# Fitting a nanobody to an L7Ae family protein

How does a binder cover a hydrophobic patch that is ringed by charges? This site, on a ribosomal L7Ae/L30e/S12e/Gadd45 family protein from a Calditrichota bacterium, sets phenylalanine, isoleucine and leucine among lysines and acidic residues. A nanobody must bury the nonpolar surface while leaving each charge a partner or access to water.

Target sequence: MARIQQIELKEKLITLLGFAKKSRQLICGYEGVRRGVSRNTIVFIVIDNELAEHTKEKIHHLARKQGIPVYSAKPQKNGVKLVDSTGYKVVGMSRGGLADGFMSTLKQES

Starting nanobody: QVQLQESGGGLVQAGDSLRLSCAASGRWFSVRAFGWFRQAPGKEREFVAASVGDTFVQDSVKGRFTISRNNAKNTVYLQMNSLKPEDTAVYYCVAMEFVKLGGGDPDDLEDYWGQGTQVTVSS

Folding the sequences together gives this model.
């Protein structure tokens, strides 16, 4: 079973998710993400690191069929959780400059 | 709170350039991120560009639009080159800031919007 990559929600990543939400480039919630994966409109998925393991397994299985990366996001110490910044424990990102920016920021911070 | 003031909109012809400015003012928070959104009549608001340390632009304007900022003046700019009629929209400046509601607790991400400036590109 391929592993879900763990990431830390630093301020820059949270801010990029905020812009994505305001631009409708952030697909929110499990059902929205499931549909977006089946329509091939999502380039990666971010989930709350405290999401139930069964739900993480469902999302991982879904994403693997389409080769979509899944990131399990934990807050920084005293930082903002995914659900606090987006309103959802599962979100997907559509293609574009904000998605590219998110991925490049992860590479820089790894 | 943060107040945003856009300027520089107007009527131009296809192929022209235009520079929008957005100044942030306010007492309580330093602005960490700026962005530009646009909304054409009858369409949904769309992302154009953001400055969050680095800069990010929507694919449809890549190579034509450039976001920049003057940190000393809390001002951000959108340079729009090779304008097309489909760029016609109201352009909104947005600032995103972490707002502390109590000492030391996790920040909440808040967004502040200007009133918008009209850009009209005639063919």
């Amino acid at each position: 079973m391929a592993r879900i990559q763990q990431i830390e929600l630093k301020e820059k990543l949270i801010t990029l998710l905020g812009f994505a939400k305001k631009s409708r480039q952030l697909i929110c919630g499990y059902e929205g993400v499931r549909r977006g994966v089946s329509r091939n409109t999502i380039v990666f998925i971010v989930i709350d690191n405290e999401l139930a393991e069964h739900t993480k397994e469902k999302i991982h299985h879904l994403a693997r069929k389409q080769g979509i990366p899944v990131y399990s996001a934990k807050p920084q110490k005293n930082g903002v959780k995914l659900v606090d910044s987006t309103g959802y424990k599962v979100v997907g990102m559509s293609r574009g400059g904000l998605a590219d920016g998110f991925m490049s920021t992860l590479k820089q911070e790894s | 709170q943060v107040q945003l003031q856009e300027s520089g909109g107007g009527l131009v012809q296809a192929g022209d350039s235009l520079r929008l400015s957005c100044a942030a003012s306010g007492r309580w928070f330093s602005v960490r991120a700026f962005g530009w959104f646009r909304q054409a009549p009858g369409k949904e608001r769309e992302f154009v560009a953001a400055s969050v340390g680095d800069t990010f632009v929507q694919d449809s304007v890549k190579g034509r639009f450039t976001i920049s900022r003057n940190n000393a003046k809390n001002t951000v700019y959108l340079q729009m080159n090779s304008l097309k009629p489909e760029d016609t929209a109201v352009y909104y400046c947005v600032a995103m800031e972490f707002v502390k509601l109590g000492g030391g607790d996790p920040d909440d991400l808040e967004d502040y919007w200007g009133q918008g400036t009209q850009v009209t590109v005639s063919s």

Every structure and binding outcome here is a computed estimate, and none has been measured. Residues are numbered sequentially along each chain, without an antibody numbering scheme. Each mutant is built from and compared with the incumbent, the best design so far.

## The helix from Glu11 to Lys22

At the start, the binder's Ala33, Phe37, Ala50, Val52, Val94 and Met96 surround target Phe19. Salt bridges flank this cluster, joining binder Arg32, Asp54, Asp111 and Glu44 to target Glu11, Lys12, Lys22 and Arg24, respectively.

For the mutant carrying Phe98 to Asp and Gly104 to Val, both in CDR3, predicted association is strongly disfavored. Phe98 lies against target Glu11 and Ile14, whereas Asp98 finds no lasting partner, and Val104 only grazes target Ser85. The binder shifts and loses its salt bridges to target Lys22 and Arg24. A carboxylate is probably a poor replacement for a ring that covers nonpolar surface.

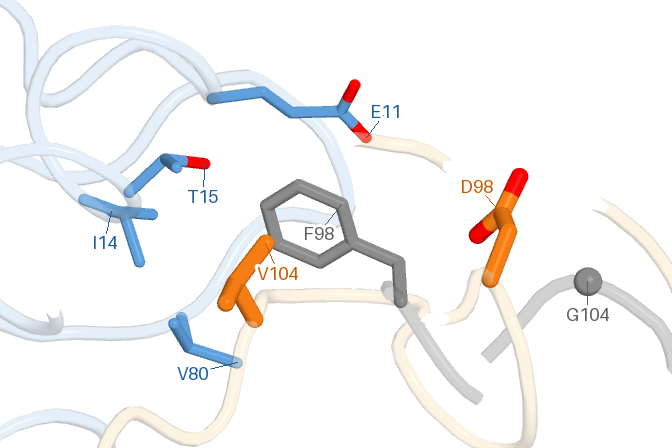
Phe98 to Asp and Gly104 to Val, with old side chains in gray, new ones in orange, and target Glu11, Ile14, Thr15 and Val80 in blue. The close-ups each come from a single predicted structure, whose polar contacts are dashed; the text counts only contacts that most of the models share.

As a result of Val52 to Tyr and Asp59 to Ser in CDR2, much predicted affinity is lost. Val52 touches target Lys12, Thr15 and Phe19; tyrosine gains a hydrogen bond to Glu11 but leaves Phe19. Ser59 removes a like charge near target Asp100 and makes no stable contact. The binder moves, and its Arg45 loses a hydrogen bond to the backbone of target Lys22, suggesting that tyrosine is too bulky here.

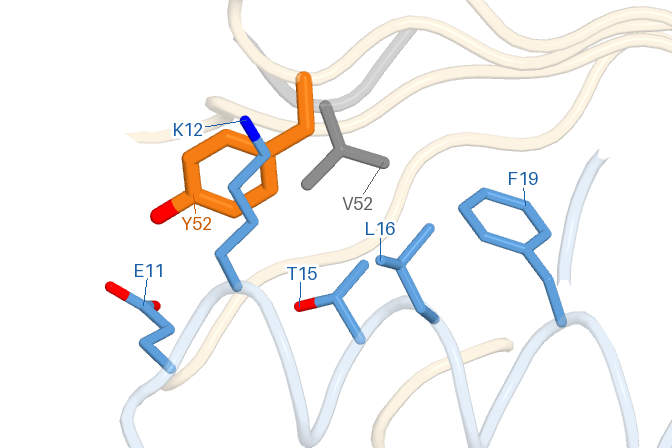
Val52 to Tyr, with target Glu11, Lys12, Thr15 and Phe19.

After Arg32 to Tyr in CDR1 and Phe98 to Gln, the binder is expected to bind far more loosely. Neither new residue holds on to the target, so the salt bridge to Glu11 and the ring's packing against Glu11 and Ile14 disappear. Binder Val94 and Met96 also lose contact with target Phe19 and Thr15, respectively. Glutamine may be too polar to stand in for the ring.

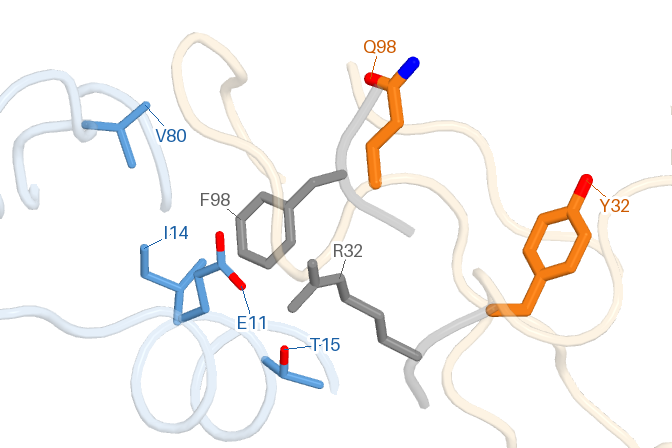
Phe98 to Gln and Arg32 to Tyr, with target Glu11, Ile14 and Thr15.

In the modelled complex, Phe56 to Tyr in CDR2 with Met96 to His in CDR3 is an affinity-reducing pair. Tyr56 keeps the old contacts with target Lys12, Leu16 and Gly101 and adds a hydrogen bond to Lys12. His96 retains target Thr15 and Phe19 and hydrogen-bonds to Lys22, but gives up Gly18. Flexible, nonpolar methionine may fit this helix face in a way that extra hydrogen bonds cannot replace.

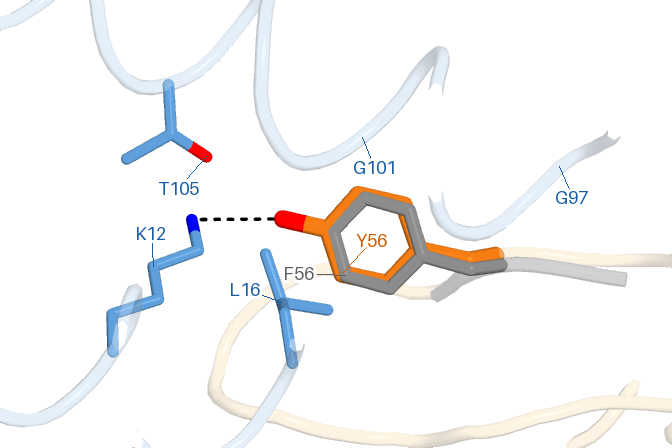
Phe56 to Tyr, with target Lys12, Leu16 and Gly101.

With Arg32 to His and Asp54 to Thr, computed association is disfavored relative to the incumbent. His32 only brushes target Glu11, and Thr54, in CDR2, lets go of target Lys12, so both salt bridges vanish. Binder Phe56 also parts from that lysine. Because these contacts go together, the cost cannot be assigned to any one of them.

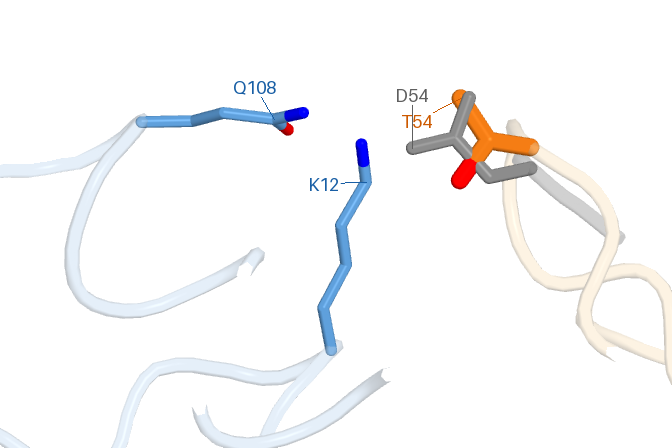
Asp54 to Thr, with target Lys12 and Gln108.

## Around Phe19 and Leu98

With Phe34 to Met in CDR1 and Phe56 to Val, predicted affinity is neither gained nor lost. Either residue at position 34 scarcely reaches target Phe19. Val56 trades the ring's contacts with target Lys12, Leu16 and Gly101 for Leu98, so one nonpolar contact may compensate for another. The starting design remains the incumbent.

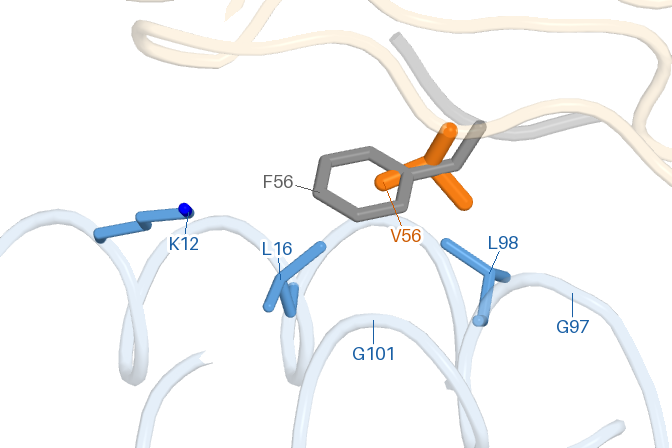
Phe56 to Val, with target Lys12, Leu16, Leu98 and Gly101.

After Val94 to Tyr and Asp111 to Ala in CDR3, binding is predicted to be much weaker. Tyr94 still meets target Phe19 and extends to Lys22, but Ala111 abandons the packing and salt bridge with that lysine. Binder Arg45 loses its hydrogen bond there too. The missing charge partner, crowding by tyrosine, or both could be responsible.

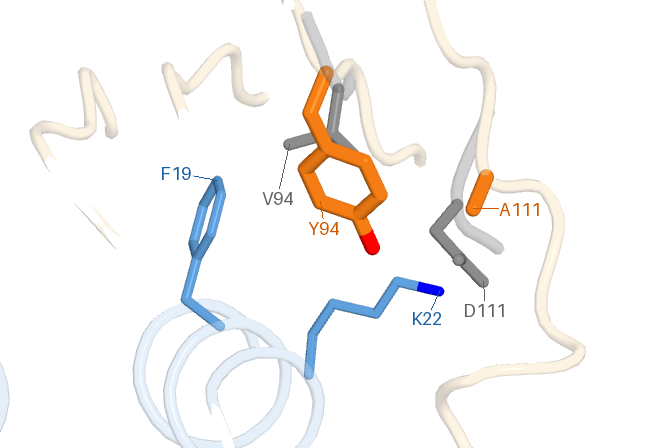
Val94 to Tyr and Asp111 to Ala, with target Phe19 and Lys22.

Val57 to Leu in CDR2 with Val94 to Trp is computed to be a strongly affinity-reducing combination. In the incumbent, Val57 skims target Gly97 and Val94 rests against target Phe19. The mutant cannot be placed reliably on the target, so it has no contacts to interpret. Given the tyrosine result, a reasonable guess is that position 94 lacks room for a large ring.

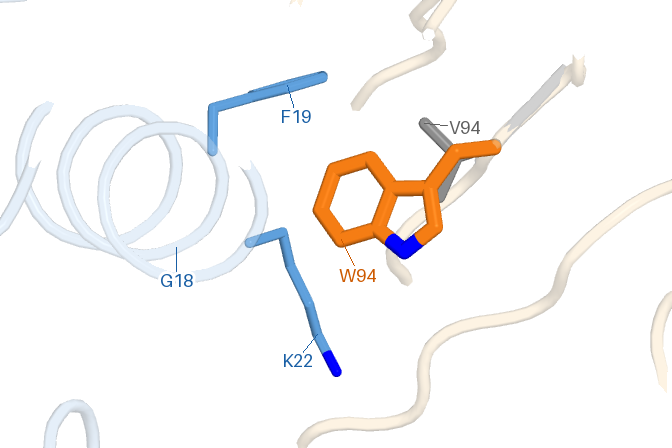
Val94 to Trp, with target Gly18, Phe19 and Lys22.

## The patch at Glu11 and Ile14

For the binder carrying Phe98 to Glu and Pro106 to Gln in CDR3, modelled association is strongly disfavored. Glu98 replaces packing against target Glu11 and Ile14 with a negative charge close to Glu11, while position 106 stays free of the target. Lost burial and repulsion plausibly outweigh a new contact between binder Leu101 and target Val80.

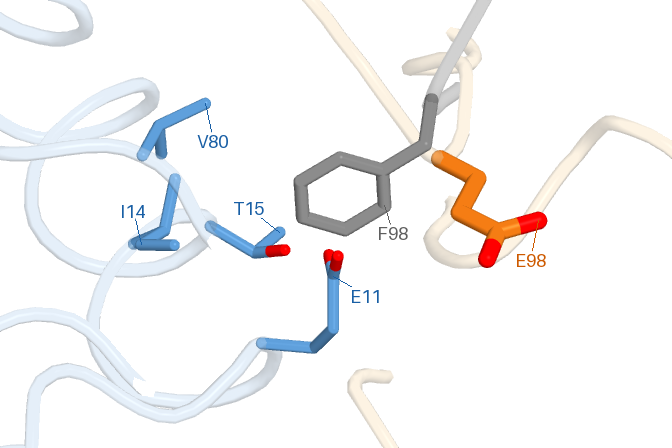
Phe98 to Glu, with target Glu11, Ile14 and Val80.

As a result of Gly35 to Leu in CDR1 and Phe98 to Leu, predicted affinity falls sharply. No dependable arrangement of the complex emerges, so contacts cannot explain the drop. Gly35 lies just within reach of target Phe19, where a side chain might crowd the interface, but leucine could also fit target Glu11 and Ile14 less well than Phe98 does.

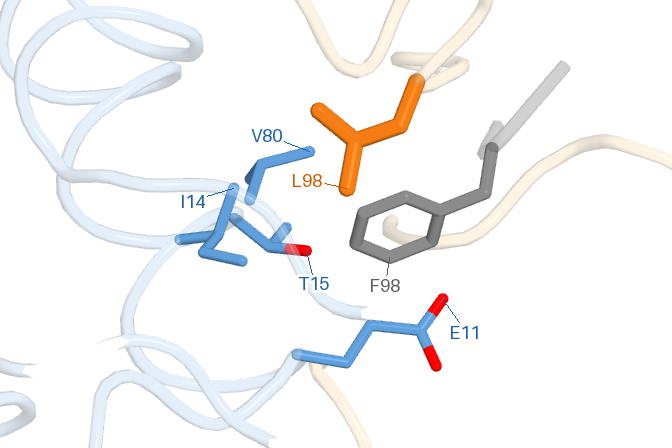
Phe98 to Leu, with target Glu11, Ile14 and Thr15.

After Arg32 to Gln and Phe98 to Ile, the binder is expected to bind more tightly. Ile98 preserves the packing against target Glu11 and Ile14. Gln32 gives up the salt bridge to Glu11, but binder Lys100 takes it over. Binder Asp107 also settles against target Gly79 and forms a hydrogen bond, backbone to backbone, with Asn78. The pair may let CDR3 sit better while keeping the nonpolar patch covered. Both changes carry forward in the new incumbent.

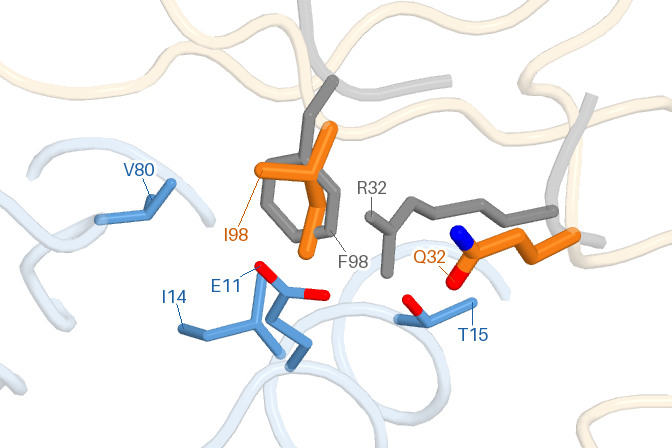
Phe98 to Ile and Arg32 to Gln, with target Glu11, Ile14 and Val80.

## The loop from Asn78 to Val80 and the neighboring helix

Phe34 to Met with Asp108 to Ile in CDR3 is predicted to be affinity-neutral. Before and after, position 34 only grazes target Phe19, and position 108 only grazes target Val80. Such marginal contact is consistent with the lack of effect, and neither change is kept.

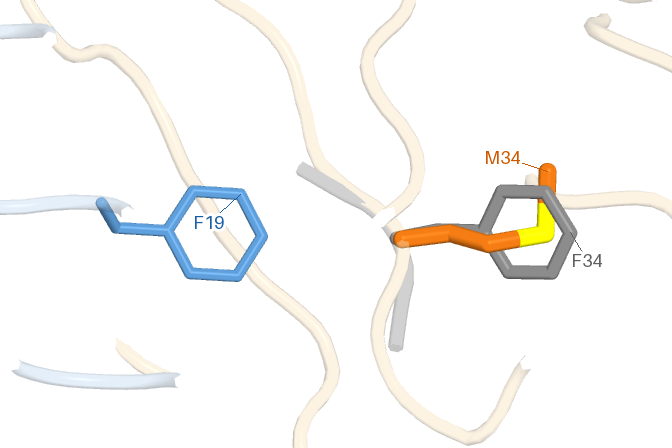
Phe34 to Met, with target Phe19.

For the mutant carrying Val57 to Tyr and Asp107 to Arg, computed association is on par with the incumbent. Position 57 remains at the fringe of target Gly97. Arg107 removes a like charge near target Glu11 and still hydrogen-bonds to the Asn78 backbone, but the Gly79 contact is lost, as is the salt bridge from binder Lys100. Gains and losses may cancel, and the incumbent stays.

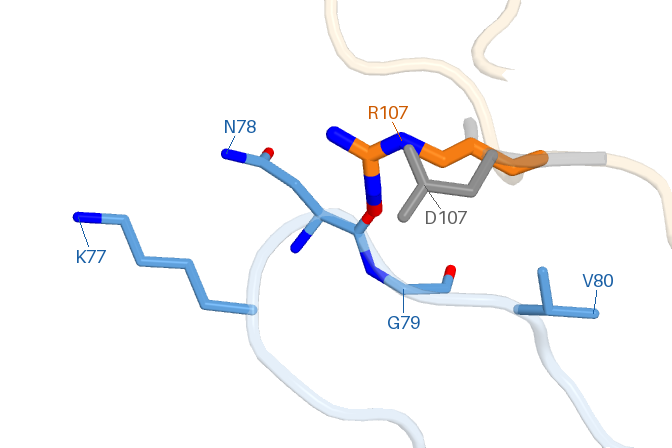
Asp107 to Arg, with target Lys77, Asn78, Gly79 and Val80.

As a result of Met96 to Glu and Asp107 to Arg, predicted affinity is lost. Glu96 keeps methionine's contacts with target Thr15, Gly18 and Phe19 and adds a salt bridge to Lys22. Arg107 leaves target Asn78 and Gly79 and merely brushes Asp84. Since arginine is tolerated in the previous mutant, suspicion falls on Glu96: stripping water from a carboxylate beside Phe19 may cost more than the salt bridge returns.

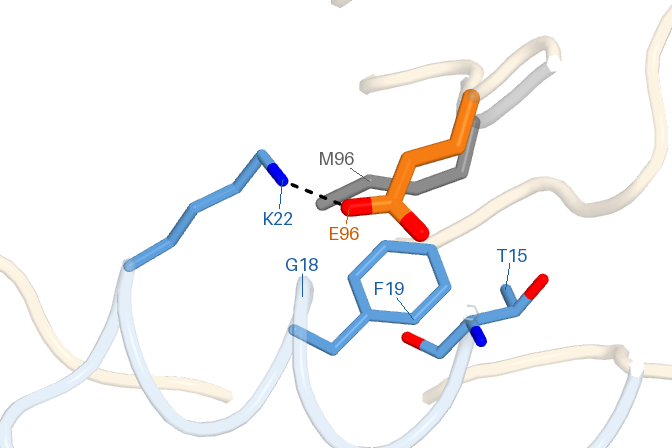
Met96 to Glu, with target Thr15, Gly18, Phe19 and Lys22.

## The flanks of the site

After Phe56 to Val and Asp108 to Ile, the binder is predicted to bind more tightly. Val56 exchanges target Lys12, Leu16 and Gly101 for Gly97 and Leu98, while Ile108 hardly meets Val80. Binder Ala33 takes over from Val52 against target Thr15. Each change has appeared in a neutral pair with Phe34 to Met, so the benefit may depend on context, and the contacts do not clearly explain it. This mutant becomes the incumbent.

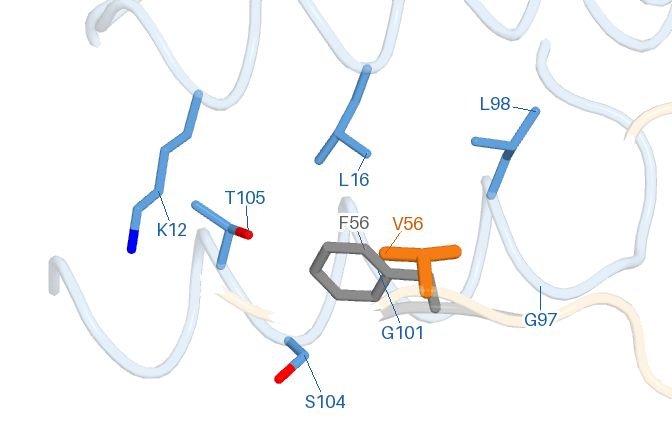
Phe56 to Val, with target Lys12, Leu16, Gly97, Leu98 and Gly101.

In the modelled complex, Ala33 to Gly in CDR1 with Thr55 to Gly in CDR2 is affinity-neutral. Gly33 largely withdraws from target Thr15 and Phe19, and position 55 has no lasting contact either way. Binder Asp54 loses its salt bridge to target Lys12, but binder Gln32 and Val52 close in on Thr15, perhaps compensating. The incumbent is retained.

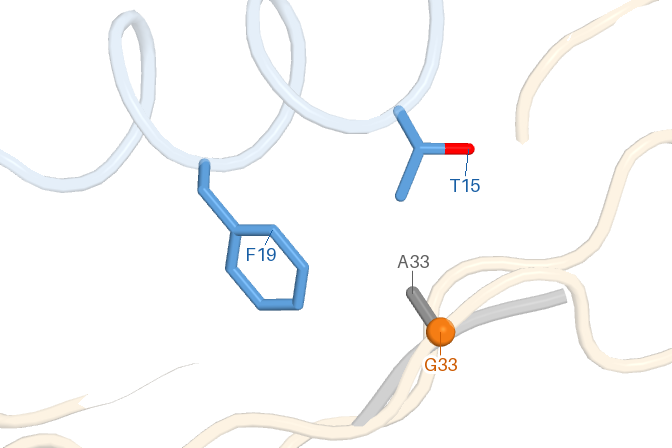
Ala33 to Gly, with target Thr15 and Phe19.

For the binder carrying Ile98 to Leu and Pro106 to Lys, predicted association is disfavored. Leu98 still touches target Glu11 and Ile14. Where Pro106 skims target Asn78 and Gly79, Lys106 forms a salt bridge with Asp84. Meanwhile, binder Asp107 releases Asn78 and Gly79, and Lys100 loses its bridge to target Glu11. Losing proline's rigidity or isoleucine's branching near the backbone may reshape CDR3.

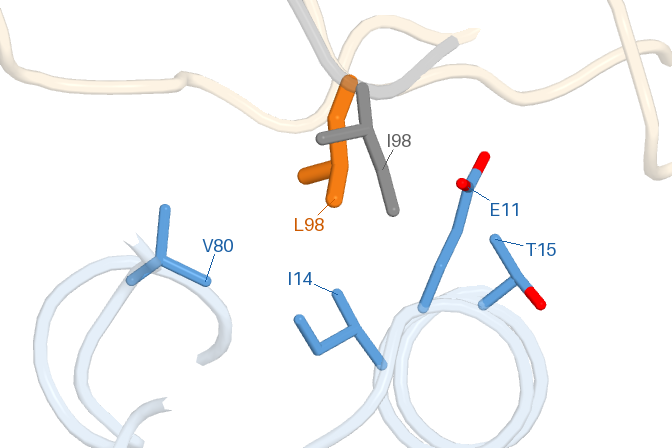
Ile98 to Leu, with target Glu11, Ile14 and Val80.

## The whole interface

The best design carries Arg32 to Gln, Phe56 to Val, Phe98 to Ile and Asp108 to Ile. Its interface is modelled with confidence, and its predicted binding is far better than that of the starting nanobody.

Final sequence: QVQLQESGGGLVQAGDSLRLSCAASGRWFSVQAFGWFRQAPGKEREFVAASVGDTVVQDSVKGRFTISRNNAKNTVYLQMNSLKPEDTAVYYCVAMEIVKLGGGDPDILEDYWGQGTQVTVSS

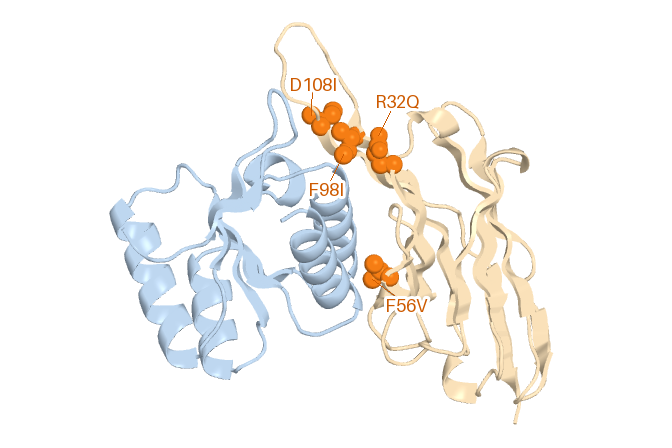
The final complex, with the target in pale blue, the binder in pale orange, and side chains that differ from the start as orange spheres.

The predictions favor a close nonpolar fit around target Phe19, supplied by binder Phe37, small residues at 33 and 50, valines at 52 and 94, and methionine at 96. They favor a hydrophobic residue at 98 against target Glu11 and Ile14, with isoleucine in the best designs and leucine only in poorer mutants. Binder Phe47 and a compact Val56 cover target Leu98.

At the rim, the favored design pairs binder Asp111 with target Lys22, Glu44 with Arg24, Asp54 with Lys12 and Lys100 with Glu11, although the last two bridges can each lapse without a predicted net cost. It also holds the backbone of binder Asp107 against target Asn78.

Because the changes come in pairs, lessons about single positions remain inferences. With that caution, the predictions argue against polar or acidic residues at binder positions 96 and 98, large rings at 52 and 94, added bulk at 35, and removal of the acid at 111. They favor preserving the nonpolar fit over adding a hydrogen bond or salt bridge at its expense.